The target was the resolvase/invertase-type recombinase catalytic domain-containing protein from Nocardia farcinica, and the binder was a nanobody.

Target sequence: MTTAIGYIRQEHAGRDTDQLRALIEACAQRRGLDLAEIYIAELKEFMPLLVLLERMHTVHAQVVIAPTAEHIWSHRRAITEQAEMVIARPEQAWPHRHRWPLPDAVRTW
Starting binder sequence: EVKLVESGGGLVQPGGSLRLSCAASGSISSFLAMGWYRQTPGKQRDLVADIDSGDSTEYGDSVKGRFTISRDNTKNTVYLQMNSLKPEDTAVYYCYGINFNLEEYWGQGTQVTVSS

Co-folded model of the target and the binder:
């Protein structure tokens, strides 16, 4: 079973953290992924991308799941160099080593 | 339907400057991010500059320090100020946008030519 890590940036979460966790959990379940943890980057976190990448390595995550795009979009290039990137709502995925900026040809739904 | 409309391209001498504009037309709600990509014949589109809804910016390595992206949120318009232009900057420049529903939009492209 492929291992995933959840990613939430608190600056985009407001008071809805439980709802955002639920989106990630449901997405992992629909995709048959083993969700090892959900990393919530607090407002004070200086380098949340580096922390995420370190945690991905620690748990051997091959997939990163964000609840919605604003949590992860600014980091998309670095994340897809290391793992598949998934956004739970609306559900969309970019494969490991996706070539930006081209349209995602593997998403032809 | 939303369309992205580029303007400001053209012919310029090396060392010169151009400013590109990209405005959305039609009804749009908001963009997660907007930006500029460029393409030379036989190559894939490369990132030039990109700005998200929180004003976080990203630049291609070859343009960093020479190009500046900015966004006017009230007009849904993105600008690319291109300074110290080089012949290597010659390309078709495409405006790009993605909304919060992850729908992608591309402009038709505008030619920028840097030549004597």
């Amino acid at each position: 079973m492929t291992t995933a890590i959840g990613y939430i940036r608190q600056e985009h979460a407001g008071r809805d953290t439980d709802q955002l966790r639920a989106l990630i959990e449901a997405c992992a379940q629909r995709r048959g992924l083993d969700l090892a943890e959900i990393y919530i980057a607090e407002l004070k976190e200086f380098m949340p991308l580096l922390v995420l990448l370190e945690r991905m390595h620690t748990v051997h995550a091959q997939v990163v799941i964000a609840p919605t795009a604003e949590h992860i979009w600014s980091h998309r290039r670095a994340i897809t160099e290391q793992a598949e990137m998934v956004i739970a709502r609306p559900e969309q995925a970019w494969p490991h080593r996706h070539r930006w900026p081209l349209p995602d040809a593997v998403r032809t739904w | 339907e939303v369309k992205l409309v580029e303007s400001g391209g053209g012919l310029v001498q090396p060392g010169g400057s151009l400013r590109l504009s990209c405005a959305a037309s039609g009804s749009i709600s908001s963009f997660l991010a907007m930006g500029w990509y460029r393409q030379t014949p036989g190559k894939q589109r490369d990132l030039v500059a990109d700005i998200d809804s929180g004003d976080s910016t990203e630049y291609g390595d070859s343009v960093k320090g020479r190009f500046t992206i900015s966004r006017d949120n009230t007009k849904n318009t993105v600008y690319l100020q291109m300074n110290s232009l080089k012949p290597e900057d010659t390309a078709v420049y495409y405006c790009y946008g993605i909304n919060f529903n992850l729908e992608e939009y591309w402009g038709q492209g505008t030619q920028v030519t840097v030549s004597s």

No measured binding data entered this document; every structure and every effect described here was predicted.

The first variant carried A33D in CDR1 and L102F in CDR3; its predicted affinity was greatly increased relative to the starting design. The model had found no reliable placement for the starting binder, so the old side chains could not be assigned contacts. In the new complex, the binder's D33 lay against the target's W73 and formed a salt bridge with its R76, while F102 sat among the target's A69, W73, I87, P90, Q92 and W94. An acid facing an arginine and an aromatic ring in a largely nonpolar pocket are both plausible sources of the gain, but the two were not separated. Both replacements entered the working design.

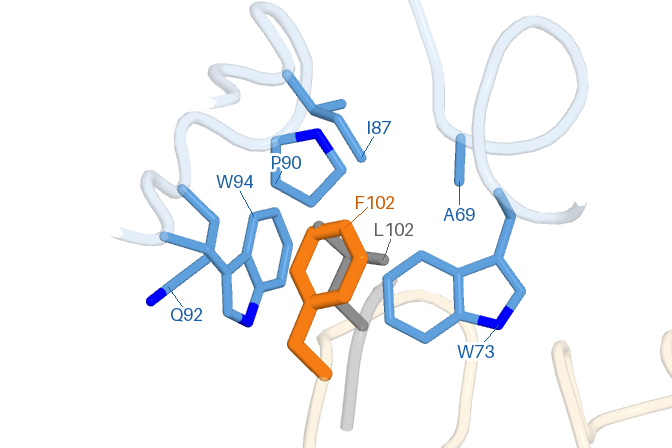
Close-up of the L102F replacement near the target's A69, W73, I87, P90, Q92 and W94, with the old side chain in gray, the new one in orange and the target's residues in blue. Each close-up shows one of several predicted models, with close polar atoms joined by dashes; the text follows the consensus of the predictions, so the two can differ.

Within the binder, the L32I change in CDR1 was predicted to decrease affinity for the target. L32 had rested against the target's A69 and W73, and I32 rested against the same two residues. The contacts therefore did not account for the loss. Leucine and isoleucine are equal in size and greasiness but branch differently, so a poorer fit in shape is a possible reason. The working design kept L32.

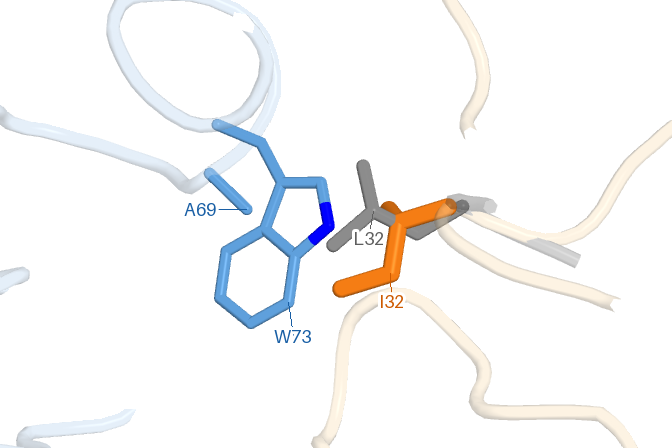
Close-up of the L32I replacement with the target's A69 and W73.

With the working design as the baseline, L32A was predicted to lower affinity for the target by a large margin. The same leucine, in contact with the target's A69 and W73, was cut back to a single methyl group, and the model no longer settled on a dependable complex. The likely reason was lost nonpolar bulk, since alanine is too small to replace the surface leucine had covered. L32 was retained.

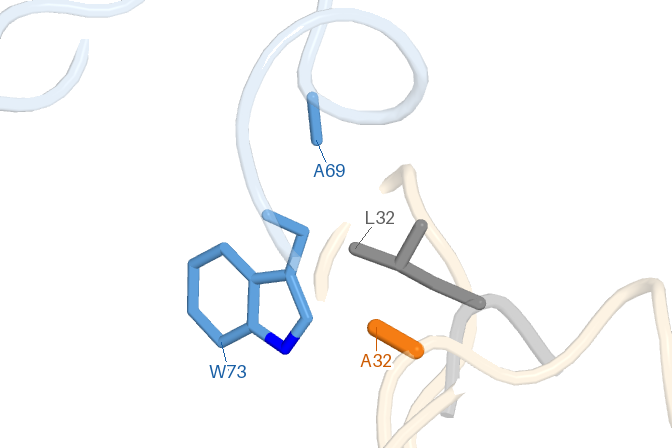
Close-up of the L32A replacement with the target's A69 and W73.

With N101A and E104L, both in CDR3, the predicted hold of the binder on the target loosened. Neither position had done much before: N101 grazed the target's P90, and E104 grazed its P101 and P103. Afterwards A101 still only grazed P90, and L104 made slight contact with V106. The binder as a whole had moved, however. Its D50 gave up a salt bridge with the target's R77, D52 gained one with R76, D33 gained a hydrogen bond to W73, and E58 shifted from R77 to P101. These mixed changes did not clearly explain the result, and the two replacements were not tested apart. Neither was kept.

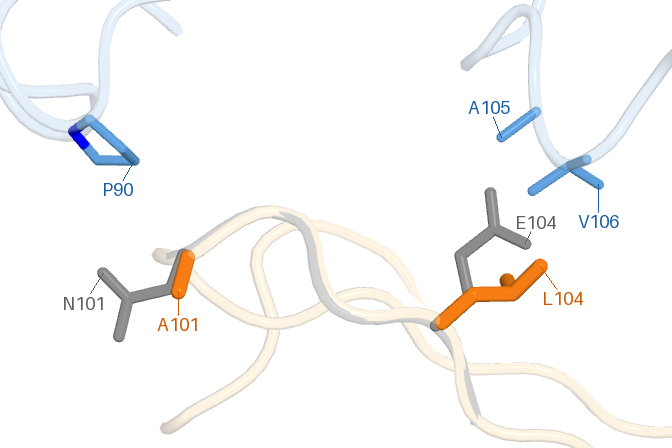
Close-up of the E104L and N101A replacements, with the old binder laid onto the new pose and the target's P90, A105 and V106 drawn.

The next variant combined D50L in CDR2 with Y96R in CDR3; its predicted affinity was greatly decreased relative to the working design. D50 had formed salt bridges with the target's R76 and R77, whereas Y96 had made no lasting contact. With both replaced, no trustworthy placement emerged. Leucine carries no charge and cannot pair with arginine, which probably contributed, although the share due to Y96R remained unknown. The working design stayed unchanged.

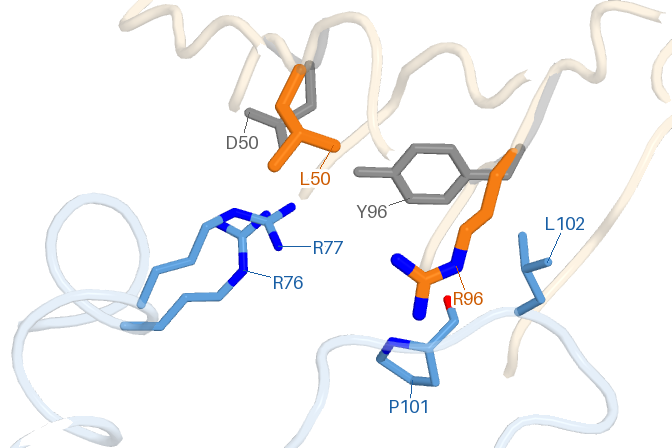
Close-up of the D50L and Y96R replacements, with the variant laid onto the earlier design's pose and the target's R76, R77, P101 and L102 drawn.

Within the binder, the D33W change in CDR1 was predicted to decrease affinity for the target strongly. D33 had touched the target's W73 and held its R76 through a salt bridge. With tryptophan there, the predicted complex lost its definition. The replacement removed the negative charge and added considerable bulk, and either could have been responsible. D33 remained in place.

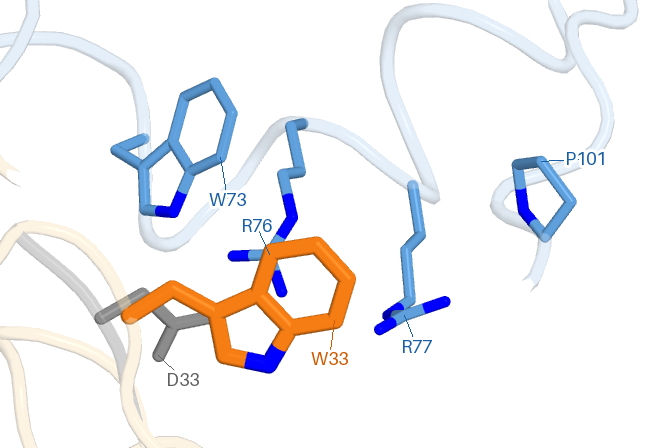
Close-up of the D33W replacement with the target's W73, R76, R77 and P101.

With the working design as the baseline, F100W in CDR3 was predicted to raise affinity for the target. F100 had only brushed the target's P90; W100 instead lay against A69 and E70. This was a single replacement, so the gain belonged to it. The larger aromatic surface of tryptophan probably allowed the fuller contact. W100 was carried forward.

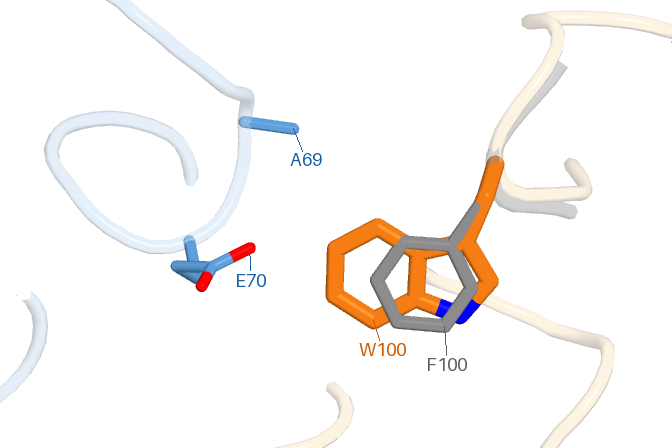
Close-up of the F100W replacement with the target's A69 and E70.

With D50R and S56D, both in CDR2, the predicted hold of the binder on the target loosened severely. D50 had paired with the target's R76 and R77, and S56 had made only light contact with S74. The variant gave no dependable complex. Reversing the charge at position 50 would have set an arginine opposite two arginines, and repulsion is the likeliest cause, though S56D was never tested alone. Both original residues were retained.

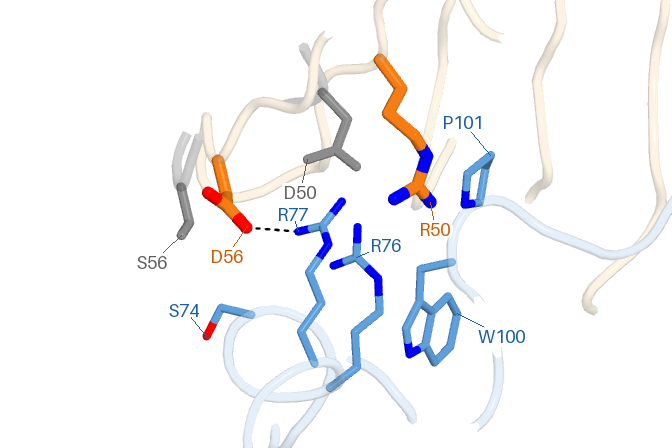
Close-up of the D50R and S56D replacements with the target's S74, R76, R77, W100 and P101.

The next variant joined L32K in CDR1 to Y96I in CDR3; its predicted affinity was greatly decreased relative to the working design. L32 had covered the target's A69 and W73, and Y96 now lay against its P101. Neither new side chain could be placed with any certainty. A charged lysine is poorly suited to the nonpolar surface that leucine had covered, which may explain part of the loss; the effect of Y96I was not isolated. Neither replacement was adopted.

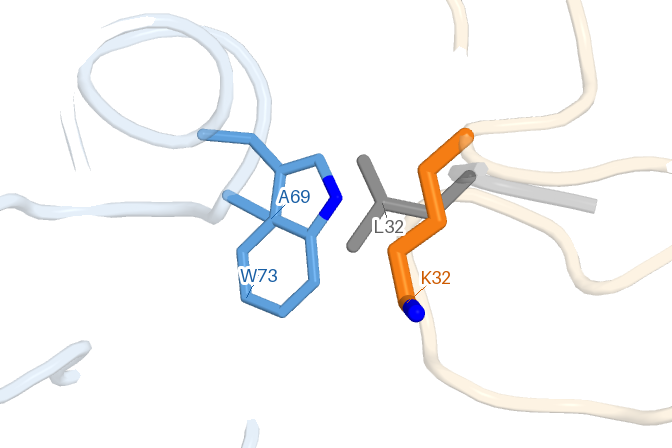
Close-up of the L32K replacement with the target's A69 and W73.

Within the binder, the D52Y change in CDR2, made together with Y96R in CDR3, was predicted to decrease affinity for the target. Position 52 itself gained contacts: D52 had only grazed the target's W73 and S74, whereas Y52 lay firmly against both and hydrogen-bonded to R76. At position 96, the tyrosine's contact with the target's P101 gave way to an arginine close to R76 and R77. The binder also shifted, so that its Y37 lost P101 and its E58 lost R77, while D33 gained a hydrogen bond to W73 and R45 met the target's L102. Repulsion between like charges around R96 may have outweighed the gains, but the pair was not separated. The working design was left as it was.

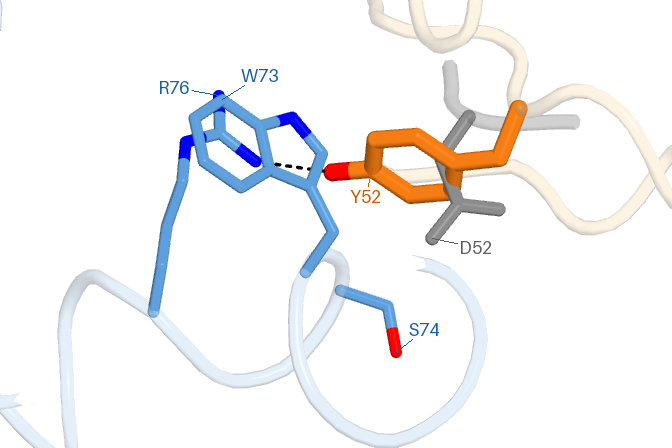
Close-up of the D52Y replacement with the target's W73, S74 and R76.

With the working design as the baseline, I98L and N101L, both in CDR3, were predicted to lower affinity for the target by a large margin. I98 had lain against the target's W73, and N101 had scarcely met P90. The model could no longer place the binder reliably. Leucine is as nonpolar as isoleucine, so lost greasiness does not explain the change at position 98, and the earlier contacts did not show which replacement did the harm. I98 and N101 stayed.

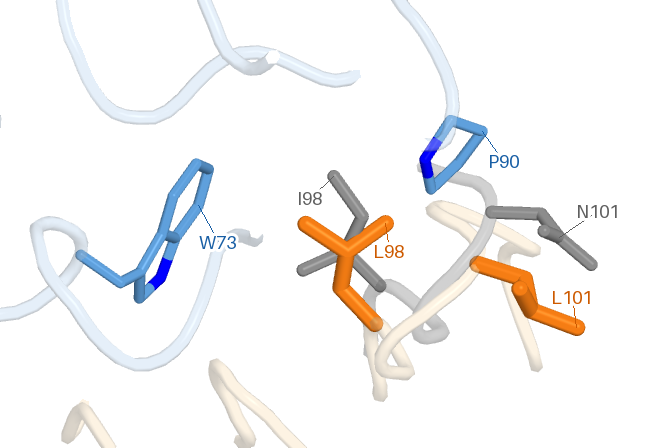
Close-up of the I98L and N101L replacements with the target's W73 and P90.

With S53F and S56T, both in CDR2, the predicted hold of the binder on the target tightened. S53 had made no lasting contact, while F53 lay against the target's H12 and E70. S56 had touched S74 lightly, and T56 met it more fully. Elsewhere, the binder's D33 gained a hydrogen bond to W73, and D46 gained a salt bridge with R99. The added side-chain surface at both positions probably helped, but their shares were not resolved. Both replacements joined the working design.

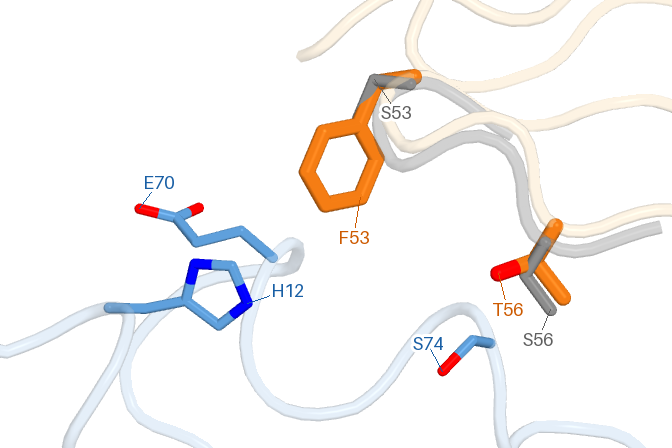
Close-up of the S53F and S56T replacements with the target's H12, E70 and S74.

The next variant paired F53V in CDR2 with F102L in CDR3; its predicted affinity was greatly decreased relative to the working design. F53 had covered the target's H12 and E70, and F102 had filled the site formed by A69, W73, I87, P90, Q92 and W94. With both rings gone, no well-defined complex was predicted. Valine and leucine are smaller and lack an aromatic ring, a likely reason for the loss, though not one that could be assigned to either position. Both phenylalanines were kept.

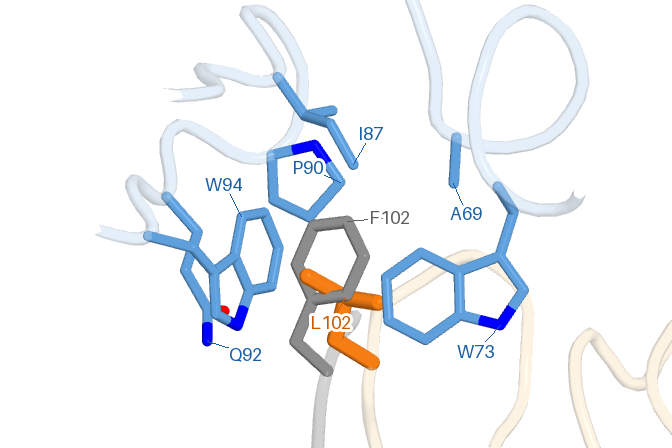
Close-up of the F102L replacement with the target's A69, W73, I87, P90, Q92 and W94.

Within the binder, the F53Y change in CDR2, combined with Y96V in CDR3, was predicted to decrease affinity for the target. Y53 stayed against the target's E70 and gained hydrogen bonds to H12 and to the backbone of E70. V96, however, lost the contact that Y96 had made with P101, and the binder's D46 lost its salt bridge with R99. Those losses may have outweighed the new hydrogen bonds, but F53Y was not tested alone. F53 and Y96 remained.

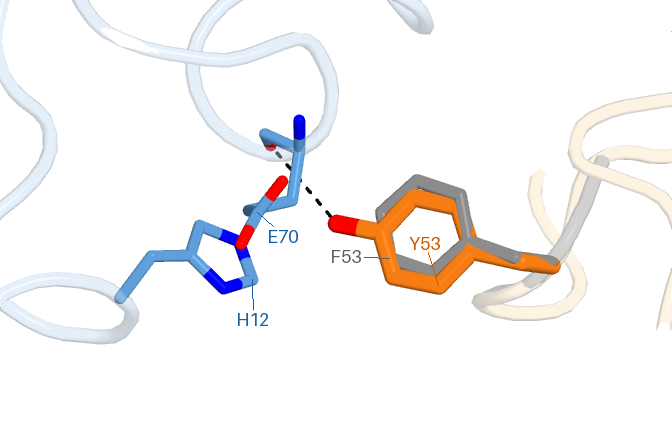
Close-up of the F53Y replacement with the target's H12 and E70.

With the working design as the baseline, F53I in CDR2 was predicted to lower affinity for the target by a large margin. This time position 53 was changed alone. F53 had lain against the target's H12 and E70; I53 held neither. The binder's Q44 and D46, both framework residues, also lost their hydrogen bond and salt bridge with R99. Isoleucine is nonpolar but has no flat aromatic ring, which was probably what the site had used. F53 was retained.

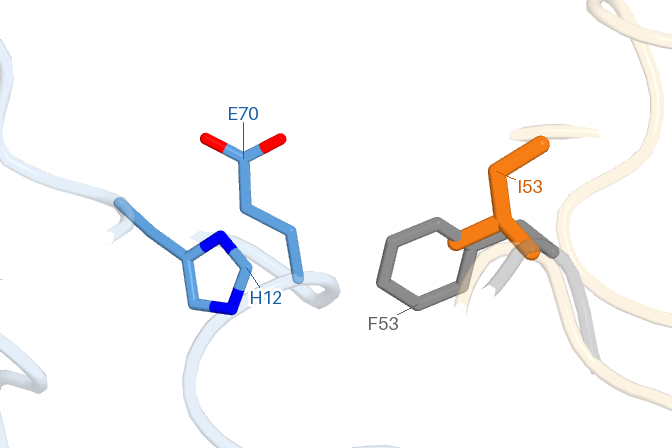
Close-up of the F53I replacement with the target's H12 and E70.

With N101Y and F102L, neighbors in CDR3, the predicted hold of the binder on the target loosened severely. Y101 grazed the target's P90 no more firmly than N101 had. L102 kept P90, Q92 and W94 but lost A69, W73 and I87, and the binder's W100 also came away from A69. Leucine's smaller, non-aromatic side chain probably filled the site less completely, although a contribution from N101Y could not be excluded. Neither replacement was taken up.

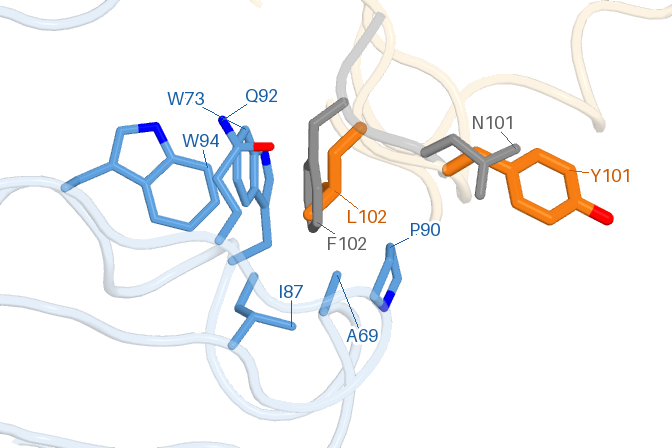
Close-up of the F102L and N101Y replacements with the target's A69, W73, I87, P90, Q92 and W94.

The last variant carried W100H and F102L, both in CDR3; its predicted affinity was decreased relative to the working design. H100 stayed against the target's E70 and gained a hydrogen bond to it, but lost A69. L102 kept I87, P90, Q92 and W94 while losing A69 and W73. The binder's Y37 and L47 gained contacts with P101, and its Y96 moved from P101 to P103, yet Q44 and D46 both lost R99. Reduced aromatic surface may have mattered most, but the two replacements were not separated. The working design stood.

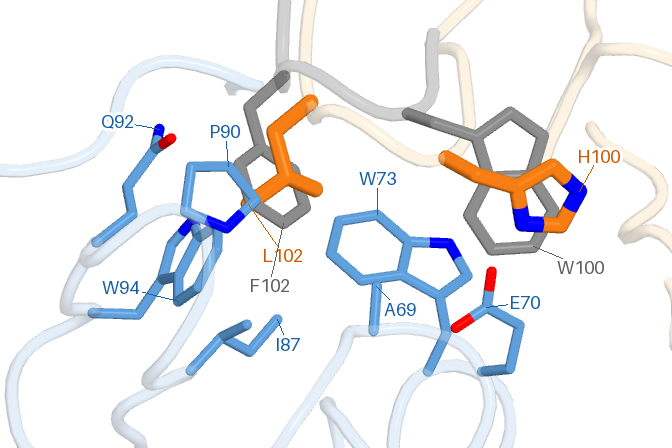
Close-up of the F102L and W100H replacements with the target's A69, E70, W73, I87, P90, Q92 and W94.

The best design overall was therefore the one reached with S53F and S56T, which also carried A33D, L102F and F100W. It was predicted to bind far better than the starting binder, and its modelled interface was well defined.

Final binder sequence: EVKLVESGGGLVQPGGSLRLSCAASGSISSFLDMGWYRQTPGKQRDLVADIDFGDTTEYGDSVKGRFTISRDNTKNTVYLQMNSLKPEDTAVYYCYGINWNFEEYWGQGTQVTVSS

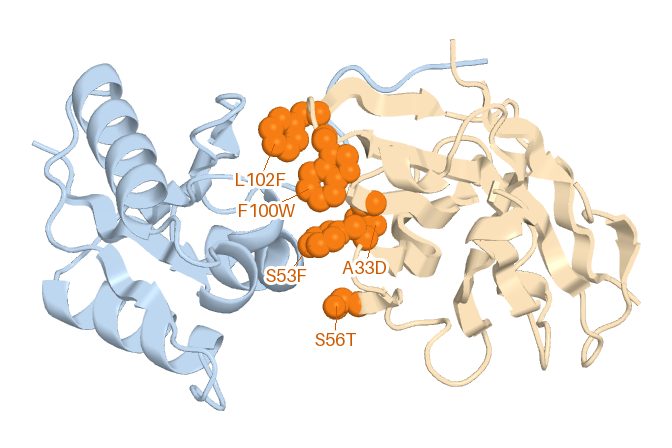
The whole final complex, with the target in pale blue, the binder in pale orange and the side chains that differ from the start shown as orange spheres.

The predictions favored a binder that combined nonpolar and aromatic side chains with well-placed acids. At the center, the target's A69 and W73 were covered by the binder's L32, with I98 also on W73. Position 32 wanted leucine itself: isoleucine was worse and alanine much worse, while lysine failed in a pair. F102 reached across A69 and W73 to I87, P90, Q92 and W94. Leucine there accompanied a loss in all three pairs that contained it, so an aromatic ring seemed preferable, though this was never tested alone.

Beside this surface, the target's R76 and R77 called for negative charge. D33 and D50 supplied it, with E58 pairing with R77. Tryptophan at position 33 was strongly unfavorable by itself; leucine or arginine at position 50 was part of a strongly unfavorable pair. Added positive charge nearby, as with Y96R, was best avoided, again on paired evidence only.

Around H12 and E70, large aromatic side chains were favored. Tryptophan at position 100 improved on phenylalanine in a direct test, and phenylalanine at position 53 was far better than isoleucine. Tyrosine at 53 and histidine at 100 formed hydrogen bonds, but in pairs that fared worse, so neither was ruled out alone. At the edge, Y96 on P101 and the binder's Q44 and D46 on R99 appeared to be useful supporting contacts. Position 101 offered little: alanine, leucine and tyrosine all came in losing pairs, and none was seen to gain a firm hold on the target.